# Side-chain swaps in a minibinder for a sensor histidine kinase

The target is a sensor histidine kinase from Actinomycetes, or possibly a single domain of it.

Target sequence: MRAEELSGLVTDLIDLARDDDPTAPRVPFEDLRADTLVRDCLDRARRHWPAIAFDTELEPTTVYGNPERLTRAVTNLLDNAAKFSPPHGTVRVELTGRCLSVRDSGPGIAAQDLPHVFDRFYRSPTARSTPGHGLGLAIVAQVAAAHDVQLTVASELGHGAEFRLSFPTARTER

Starting binder: MSSYRDFKRFVREFLEKNPIERAELTLPNPNLIIIEFFIKDSDEYYVFFYDKRDGLFRMERRRR

Here is the predicted structure of the unmutated complex.
């Protein structure tokens, strides 16, 4: 296991444990530009996945949330999309109508696997041949819940997967 | 926990009988799981609702 992957795994485990603990202090929320946050995540993803084409359209969008937690969720979505994409595949990233959409060009998600993709440590039979620990999507779901973000995944096997984060229009009190 | 296991079994049995062309899973809030299954070669789709608070689930048939 590479040091980078171990560090990400440890961070994800700490985040999951902290959110399970009702005595843990709540993380602070602030108004932030989601388009800027996503753009920063994309810059890192392009360096990490140089063979993947990230096709983007990011509308200016202000959301209320924790920048570190949202960065982690977006990073996990981009990494998921890139690692399951074919060589020289395209990952389409859109932020429009307060909805962040990440669509890959990989094998997609079988209908029988769909209920499980956000479970901790779950890895589909197809995914077991790729690097990963089954925590990334669980972190996305946890961050979405904490931010009152609706999370959607849509897929047809053989035709890629699309993950959507729909940010609320009304500020949620923390 | 057994209720979520029952829900997953119900979904699995449904999928064994119904060929699906596309699926969507939505988590609108921490307590609710919604799954939509679009039936192959049909305008029909099925919506499954699971509520973590009471462990109850239901299914609705719909048309696009």
């Amino acid at each position: 296991m590479r040091a980078e992957e171990l560090s990400g795994l440890v961070t994800d485990l700490i985040d999951l444990a902290r959110d399970d603990d009702p005595t843990a202090p709540r993380v602070p929320f602030e108004d932030l530009r989601a388009d800027t946050l996503v753009r920063d995540c994309l810059d890192r993803a392009r360096r990490h996945w140089p063979a993947i084409a990230f096709d983007t359209e990011l509308e200016p969008t202000t959301v209320y949330g924790n920048p570190e937690r949202l960065t982690r969720a977006v990073t996990n979505l981009l990494d998921n999309a890139a690692k399951f994409s074919p060589p020289h595949g395209t990952v389409r990233v859109e932020l429009t109508g307060r909805c962040l959409s990440v669509r890959d060009s990989g094998p997609g998600i079988a209908a029988q696997d769909l209920p499980h993709v956000f479970d901790r440590f779950y890895r589909s039979p197809t995914a077991r041949s790729t690097p990963g620990h089954g925590l990334g999507l669980a972190i996305v779901a946890q961050v979405a819940a904490a931010h009152d973000v609706q999370l959607t995944v849509a897929s047809e096997l053989g035709h890629g997967a699309e993950f959507r984060l729909s940010f609320p229009t009304a500020r949620t009190e923390r | 926990m057994s209720s979520y296991r029952d829900f997953k079994r119900f979904v699995r049995e449904f999928l064994e009988k119904n060929p699906i062309e596309r699926a969507e899973l939505t988590l609108p809030n921490p307590n609710l799981i919604i799954i939509e299954f679009f039936i192959k070669d049909s305008d029909e789709y099925y919506v499954f609702f699971y509520d973590k608070r009471d462990g109850l689930f239901r299914m609705e048939r719909r048309r696009r």

Nothing here has been measured: all structures and effects on binding are a model's predictions.

## 1. A23L and E24L

Q: What do A23L and E24L do in the binder's first strand?

A: They are predicted to weaken binding, so the starting design remains the current lead. Its Ala23 makes a backbone hydrogen bond with target Ser155, while Glu24 rests on target Ala154 and forms a salt bridge with target Arg164. Leucine cannot make that bridge, but the mutant has no reliable modelled pose, leaving the cause open.

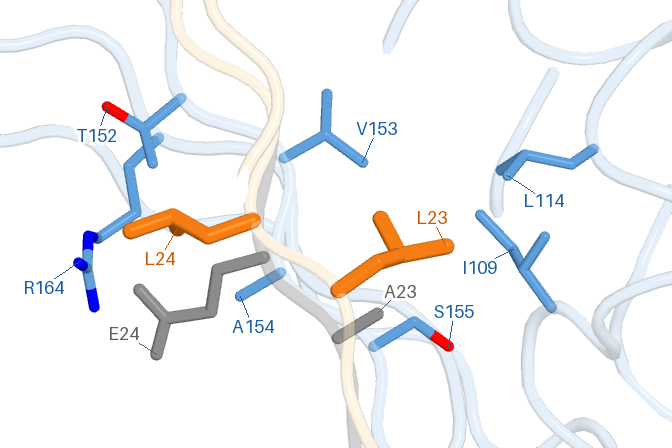
A23L and E24L near target Ala154, Ser155 and Arg164, with old side chains in gray, new ones in orange and target residues in blue. The close-ups each come from a single predicted structure, whose polar contacts are dashed; the text goes by what most predictions agree on, which may be fewer bonds.

## 2. K8Y and E24I

Q: How does K8Y, in the binder's first helix, fare alongside E24I in the strand?

A: The pair brings a large predicted gain and becomes the current lead. Lys8 lay against target His116. Tyr8 keeps that contact, adds packing on target Pro115 and hydrogen-bonds to its backbone. Ile24 still touches target Ala154 but gives up the salt bridge. Binder Leu25 also loses contact with target Pro115, and binder Thr26 its hydrogen bond to target Thr152.

A flat ring suits a proline surface, and β-branched isoleucine suits a strand, so either swap could be helping. The salt bridge, at least, looks dispensable.

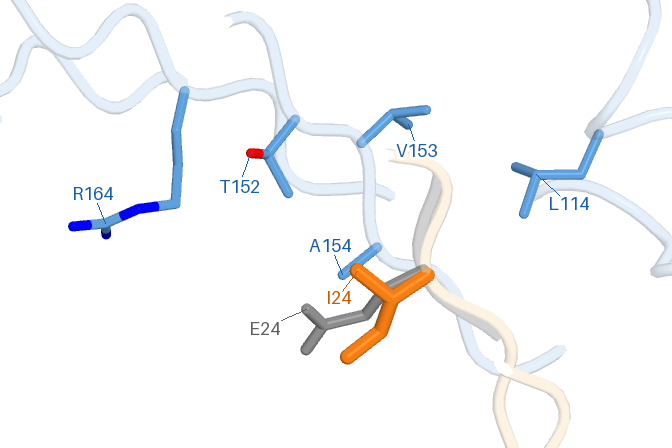
E24I beside target Thr152, Ala154 and Arg164.

## 3. R22K and A23S

Q: What comes of the neighboring strand swaps R22K and A23S?

A: Predicted binding is greatly improved, and both enter the current lead. Lys22, like the arginine before it, only grazes target Ala154, Ser155 and Glu156. Ser23 retains the backbone bond to target Ser155 and now reaches target Leu114, perhaps filling the space a little better. So modest a difference hardly explains the size of the gain, and neither swap can claim it alone.

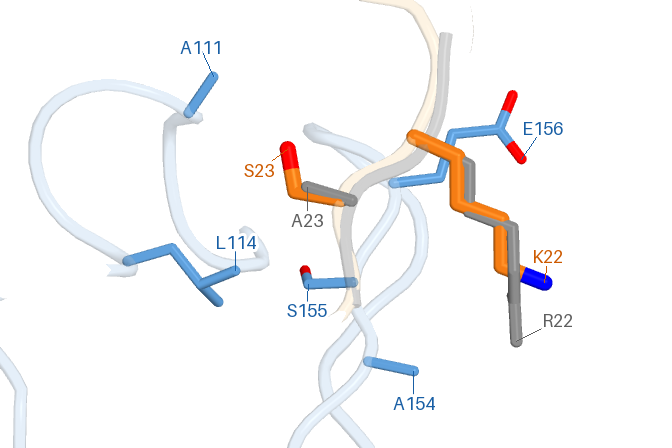
R22K and A23S with target Leu114, Ala154, Ser155 and Glu156.

## 4. L15M and L27A

Q: What happens with L15M in the binder's helix and L27A in its strand?

A: The result is a large predicted loss. In the current lead, Leu15 sits against target Ala111 and Gln112. Leu27 nestles against target Phe118 and Leu151, and bonds to the latter's backbone. Alanine is probably too short to cover that hydrophobic patch, though the model cannot place this mutant with confidence and methionine may contribute too.

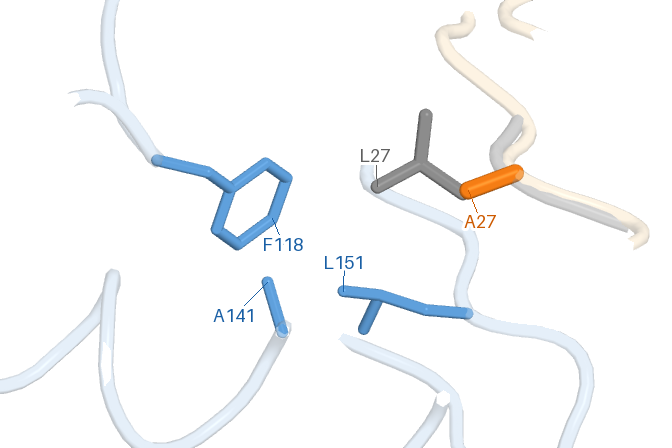
L27A next to target Phe118, Ala141 and Leu151.

## 5. S23A and L25M

Q: How does the binder's strand take S23A with L25M?

A: This mutant is a poorer predicted binder. Ala23 holds its backbone bond but loses target Leu114. Met25 preserves leucine's packing on target Leu114, Phe118 and Val153, along with the backbone bond to Val153, and adds Pro115. Further along, binder Pro28 comes away from target Gln150. Methionine's flexibility may offset its extra reach, but the effects of the swaps cannot be separated.

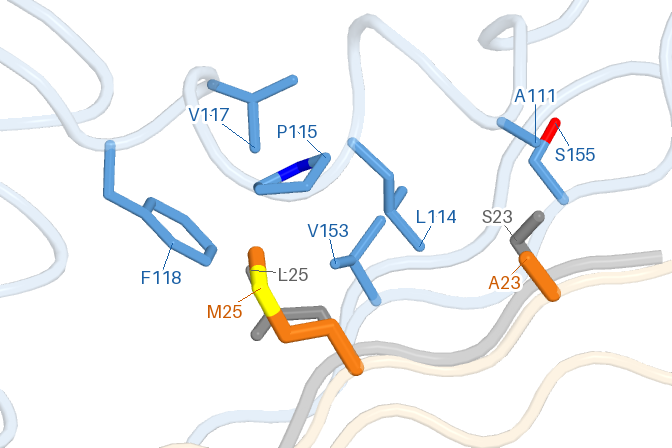
S23A and L25M among target Leu114, Pro115, Phe118, Val153 and Ser155.

## 6. L25Q

Q: What does L25Q do at that same strand position?

A: It is predicted to strengthen binding, and joins the current lead. Leu25 offered only nonpolar packing with its side chain, against target Leu114, Phe118 and Val153. Gln25 packs against target Pro115 and Phe118, keeps the backbone bond to Val153, and hydrogen-bonds to the backbone of Leu114 and Pro115.

The likely explanation is that this greasy-looking site also has backbone carbonyls available, in a target helix. Glutamine can lay its carbon stem against the nonpolar surface while its amide donates to them.

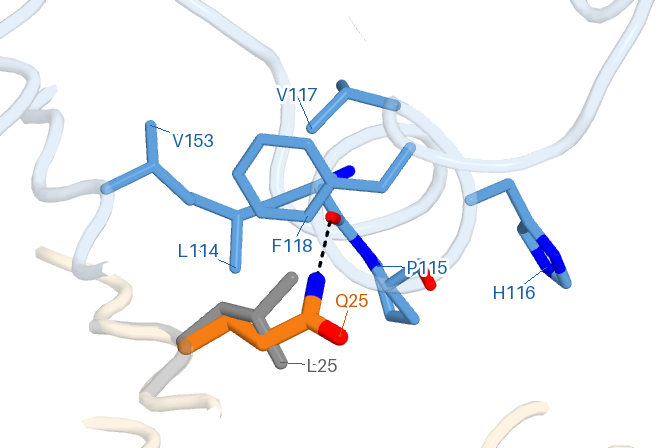
L25Q facing target Leu114, Pro115, Phe118 and Val153.

## 7. E21K

Q: What follows from E21K, a charge reversal early in the binder's strand?

A: Predicted binding is essentially unchanged, and the current lead stands. Glu21 lies near another negative charge, target Glu156. Lys21 removes that pairing and leans on Glu156, as binder Lys22 now does, though no salt bridge appears. Water may screen the charges enough that the original repulsion costs little.

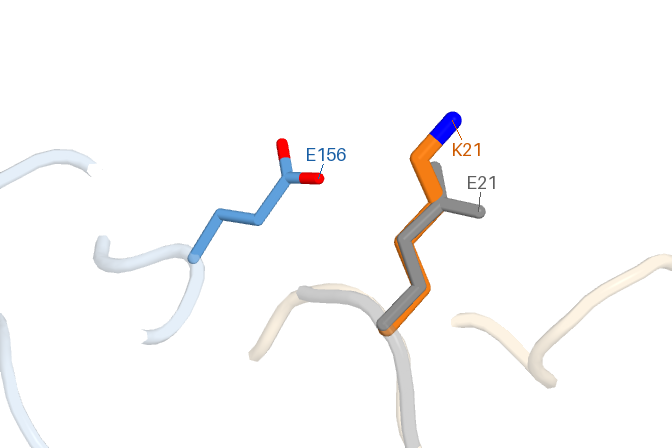
E21K beside target Glu156.

## 8. L27A and F37M

Q: How does L27A fare with F37M, in the binder's second strand?

A: Together they are predicted to weaken binding sharply. Ala27 keeps its backbone bond to target Leu151 but no longer packs against it or Phe118. Met37 only brushes target Ala111, where the phenylalanine ring had rested. Binder Gln25 also trades its bonds to the target's Leu114 and Pro115 backbone for packing on Leu114 and Val153. Both mutants carrying L27A fare badly, suggesting that this position needs bulk, though each includes a second swap.

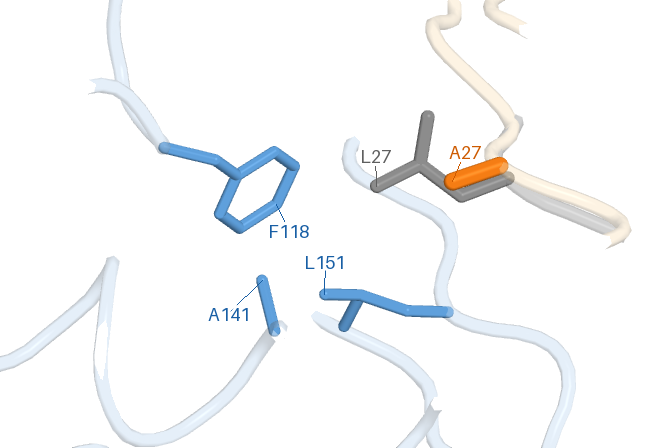
L27A with target Phe118, Ala141 and Leu151.

## 9. L27H

Q: What is the effect of L27H on its own?

A: Predicted binding stays about level, so the current lead keeps leucine. His27 still meets target Phe118 and bonds to the Leu151 backbone. Packing on target Leu151 goes, as does binder Pro28's contact with target Gln150. A compact ring against Phe118 apparently serves about as well as leucine.

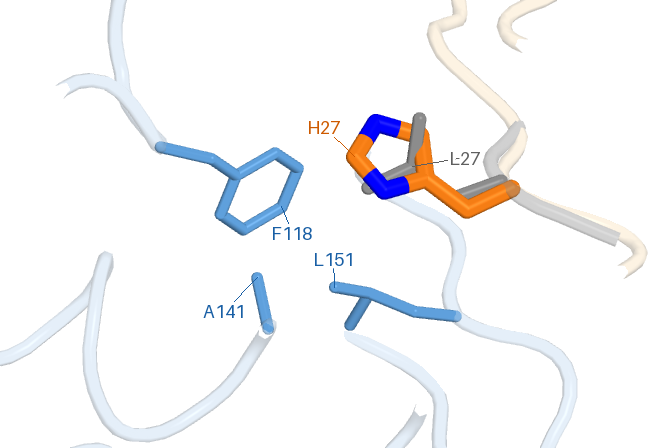
L27H near target Phe118 and Leu151.

## 10. E21D

Q: What does shortening the binder's acidic side chain with E21D do?

A: There is no clear predicted gain or loss, and the swap is not kept. Asp21 no longer brings its charge close to target Glu156, and just skims Ser155, Glu156 and Leu157. As with lysine, easing the repulsion seems to matter little.

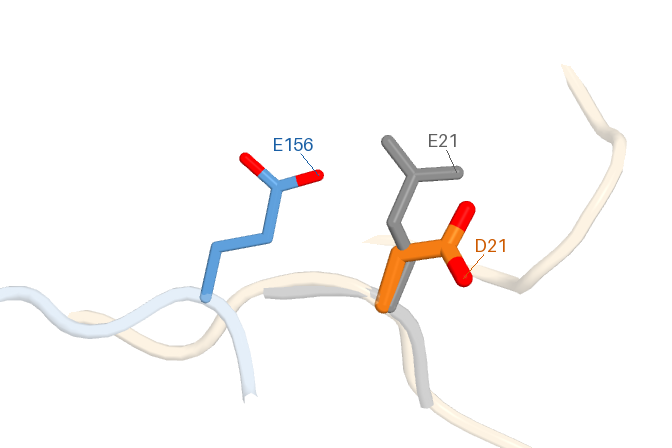
E21D next to target Glu156.

## 11. S23A and L27Y

Q: What results from combining S23A with L27Y in the strand?

A: Predicted binding is much reduced. Ala23 loses target Leu114, while Tyr27 reproduces leucine's contacts with target Phe118 and Leu151. Binder Gln25, however, loses both its hydrogen bond and its packing with target Pro115, and settles against Leu114 and Val153. The larger ring may crowd the glutamine, its neighbor on this face of the strand, although S23A could share responsibility.

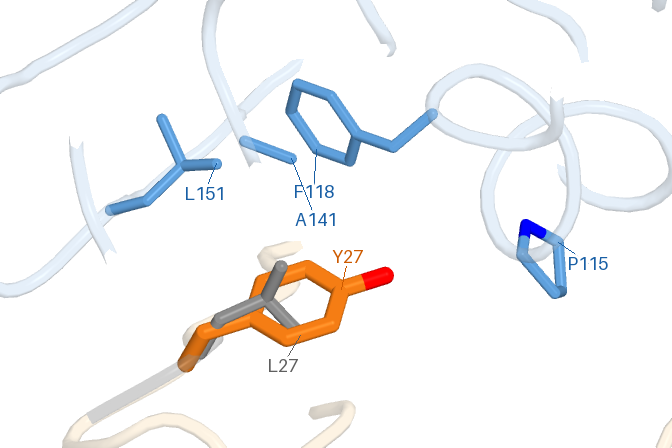
L27Y among target Pro115, Phe118 and Leu151.

## 12. Y8V and S23W

Q: What happens when Y8V shrinks a binder helix residue and S23W enlarges a strand residue?

A: The mutant is a far poorer predicted binder. Val8 touches target Pro115 but misses His116. Trp23 spreads over target Ile109, Ala111, Leu114, Val153 and Ser155, and adds a hydrogen bond to the Ile109 backbone.

Elsewhere, binder Tyr4 loses the hydrogen bond it makes to target Asp119 in the current lead. Binder Leu15 leaves target Gln112, and binder Gln25 stops bonding to target Leu114. Tryptophan may wedge the partners apart, or the helix may need its tyrosine. Either way, a well-connected new side chain does not guarantee a better interface.

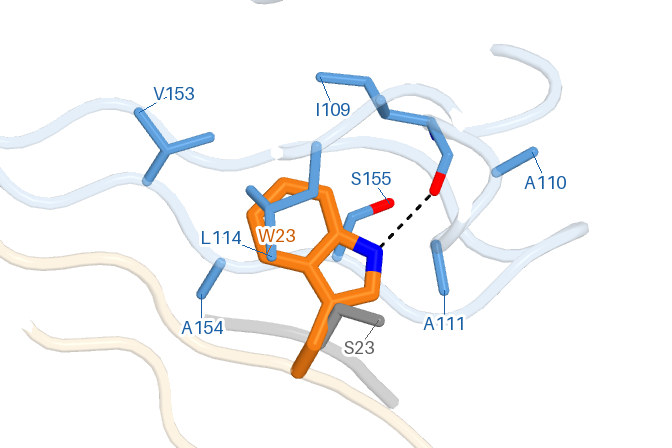
S23W surrounded by target Ile109, Ala111, Leu114, Val153 and Ser155.

## 13. Q25I and D41G

Q: How do Q25I in the strand and D41G in a binder loop turn out?

A: They produce a steep predicted loss. Ile25 packs much as leucine did, on target Leu114, Phe118 and Val153, but cannot make glutamine's side-chain hydrogen bonds. Neither Asp41 nor Gly41 has a lasting contact with the target. The missing bonds are a plausible cause, though glycine could also loosen the binder's fold.

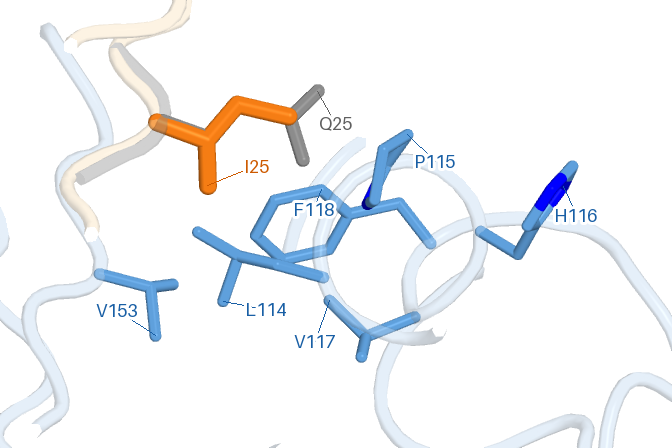
Q25I facing target Leu114, Pro115, Phe118 and Val153.

## 14. Y4E and K22T

Q: What do Y4E in the binder's helix and K22T in its strand do?

A: Predicted binding drops a long way. In the current lead, Tyr4 hydrogen-bonds to target Asp119, while Lys22 scarcely meets the target. Glutamate would replace a hydrogen-bond donor with a negative charge near an aspartate. That makes Y4E the likelier cause, but the mutant's pose is too uncertain to confirm it.

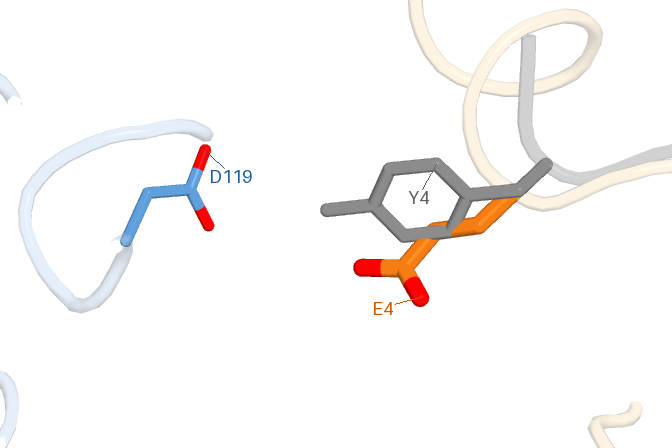
Y4E near target Asp119, with the mutant overlaid on the earlier design's pose.

## 15. L15H and E21K

Q: How does the helix swap L15H fare in company with E21K?

A: Predicted binding hardly moves, and neither swap is carried forward. His15 covers target Ala111 and Gln112 just as leucine does, and Lys21 again leans on target Glu156. Since E21K was neutral alone, position 15 appears to accept a more polar side chain of similar size.

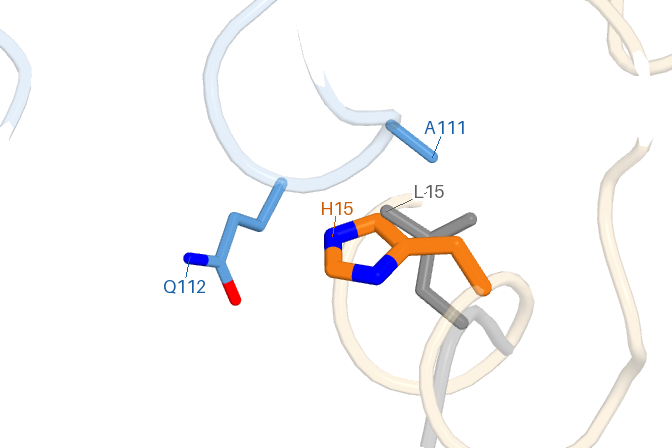
L15H against target Ala111 and Gln112.

## 16. Y4F

Q: What does Y4F, which removes only a hydroxyl from the binder's helix, do?

A: It is predicted to weaken binding. Phe4 cannot hydrogen-bond to target Asp119 and finds no other stable contact. Binder Gln25 also loses its bond to the target's Pro115 backbone, while gaining packing on Leu114. This lone swap points to the hydroxyl as useful, perhaps both for its own bond and for steadying the surrounding interface.

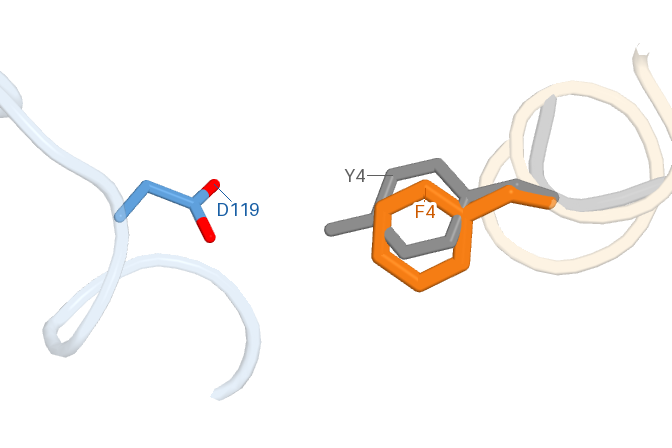
Y4F beside target Asp119.

## 17. E21Q and S23A

Q: What comes of pairing the strand swaps E21Q and S23A?

A: Predicted binding is about the same, so the current lead stays. Gln21 replaces the like-charge pairing with a hydrogen bond and packing on target Glu156, which binder Lys22 also touches. This time Ala23 keeps both the contact with target Leu114 and the backbone bond to Ser155. Serine is therefore not essential here, although Gln21 could be masking a small cost.

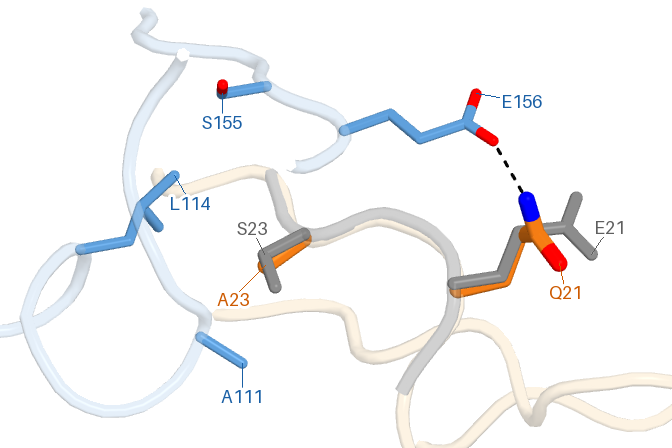
E21Q and S23A with target Leu114, Ser155 and Glu156.

## What this target wants

The best design is mutant 6, carrying K8Y, R22K, A23S, E24I and L25Q. It is a far better predicted binder than the starting design, and its interface is modelled with confidence.

Final binder: MSSYRDFYRFVREFLEKNPIEKSIQTLPNPNLIIIEFFIKDSDEYYVFFYDKRDGLFRMERRRR

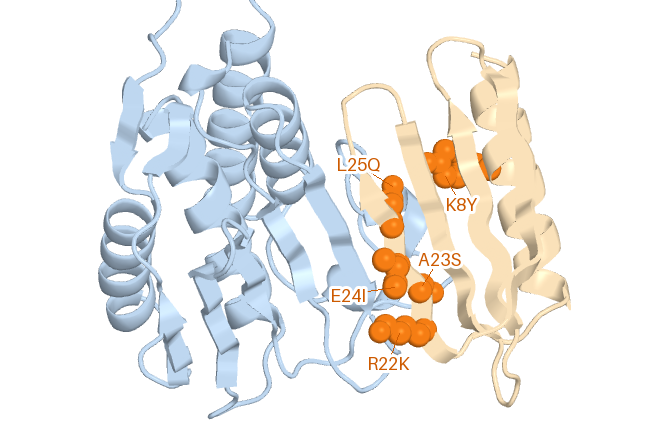
The whole final complex, with the target in pale blue, the binder in pale orange and side chains that differ from the start as orange spheres.

The predictions favor a binder strand that pairs with the target's, with positions 23, 25 and 27 making backbone bonds to target Ser155, Val153 and Leu151. They favor a small residue, serine or possibly alanine, at 23, and glutamine at 25 to reach the target's Leu114 and Pro115 backbone. Position 27 suits a mid-sized side chain, leucine or histidine, against target Phe118.

On the binder's helix, they favor Tyr4 for its bond to target Asp119 and, less certainly, Tyr8 over target Pro115 and His116. Leucine or histidine serves at 15. Binder Ile24 and Phe37 supply further packing on target Ala154 and Ala111, though neither was tested alone. Charge at binder position 21 makes little predicted difference.

The clearest thing to avoid is losing the hydroxyl at binder position 4. On the weaker evidence of paired swaps, the predictions also disfavor an acid at 4, valine at 8, bulk at 23, methionine or isoleucine at 25, and alanine or tyrosine at 27.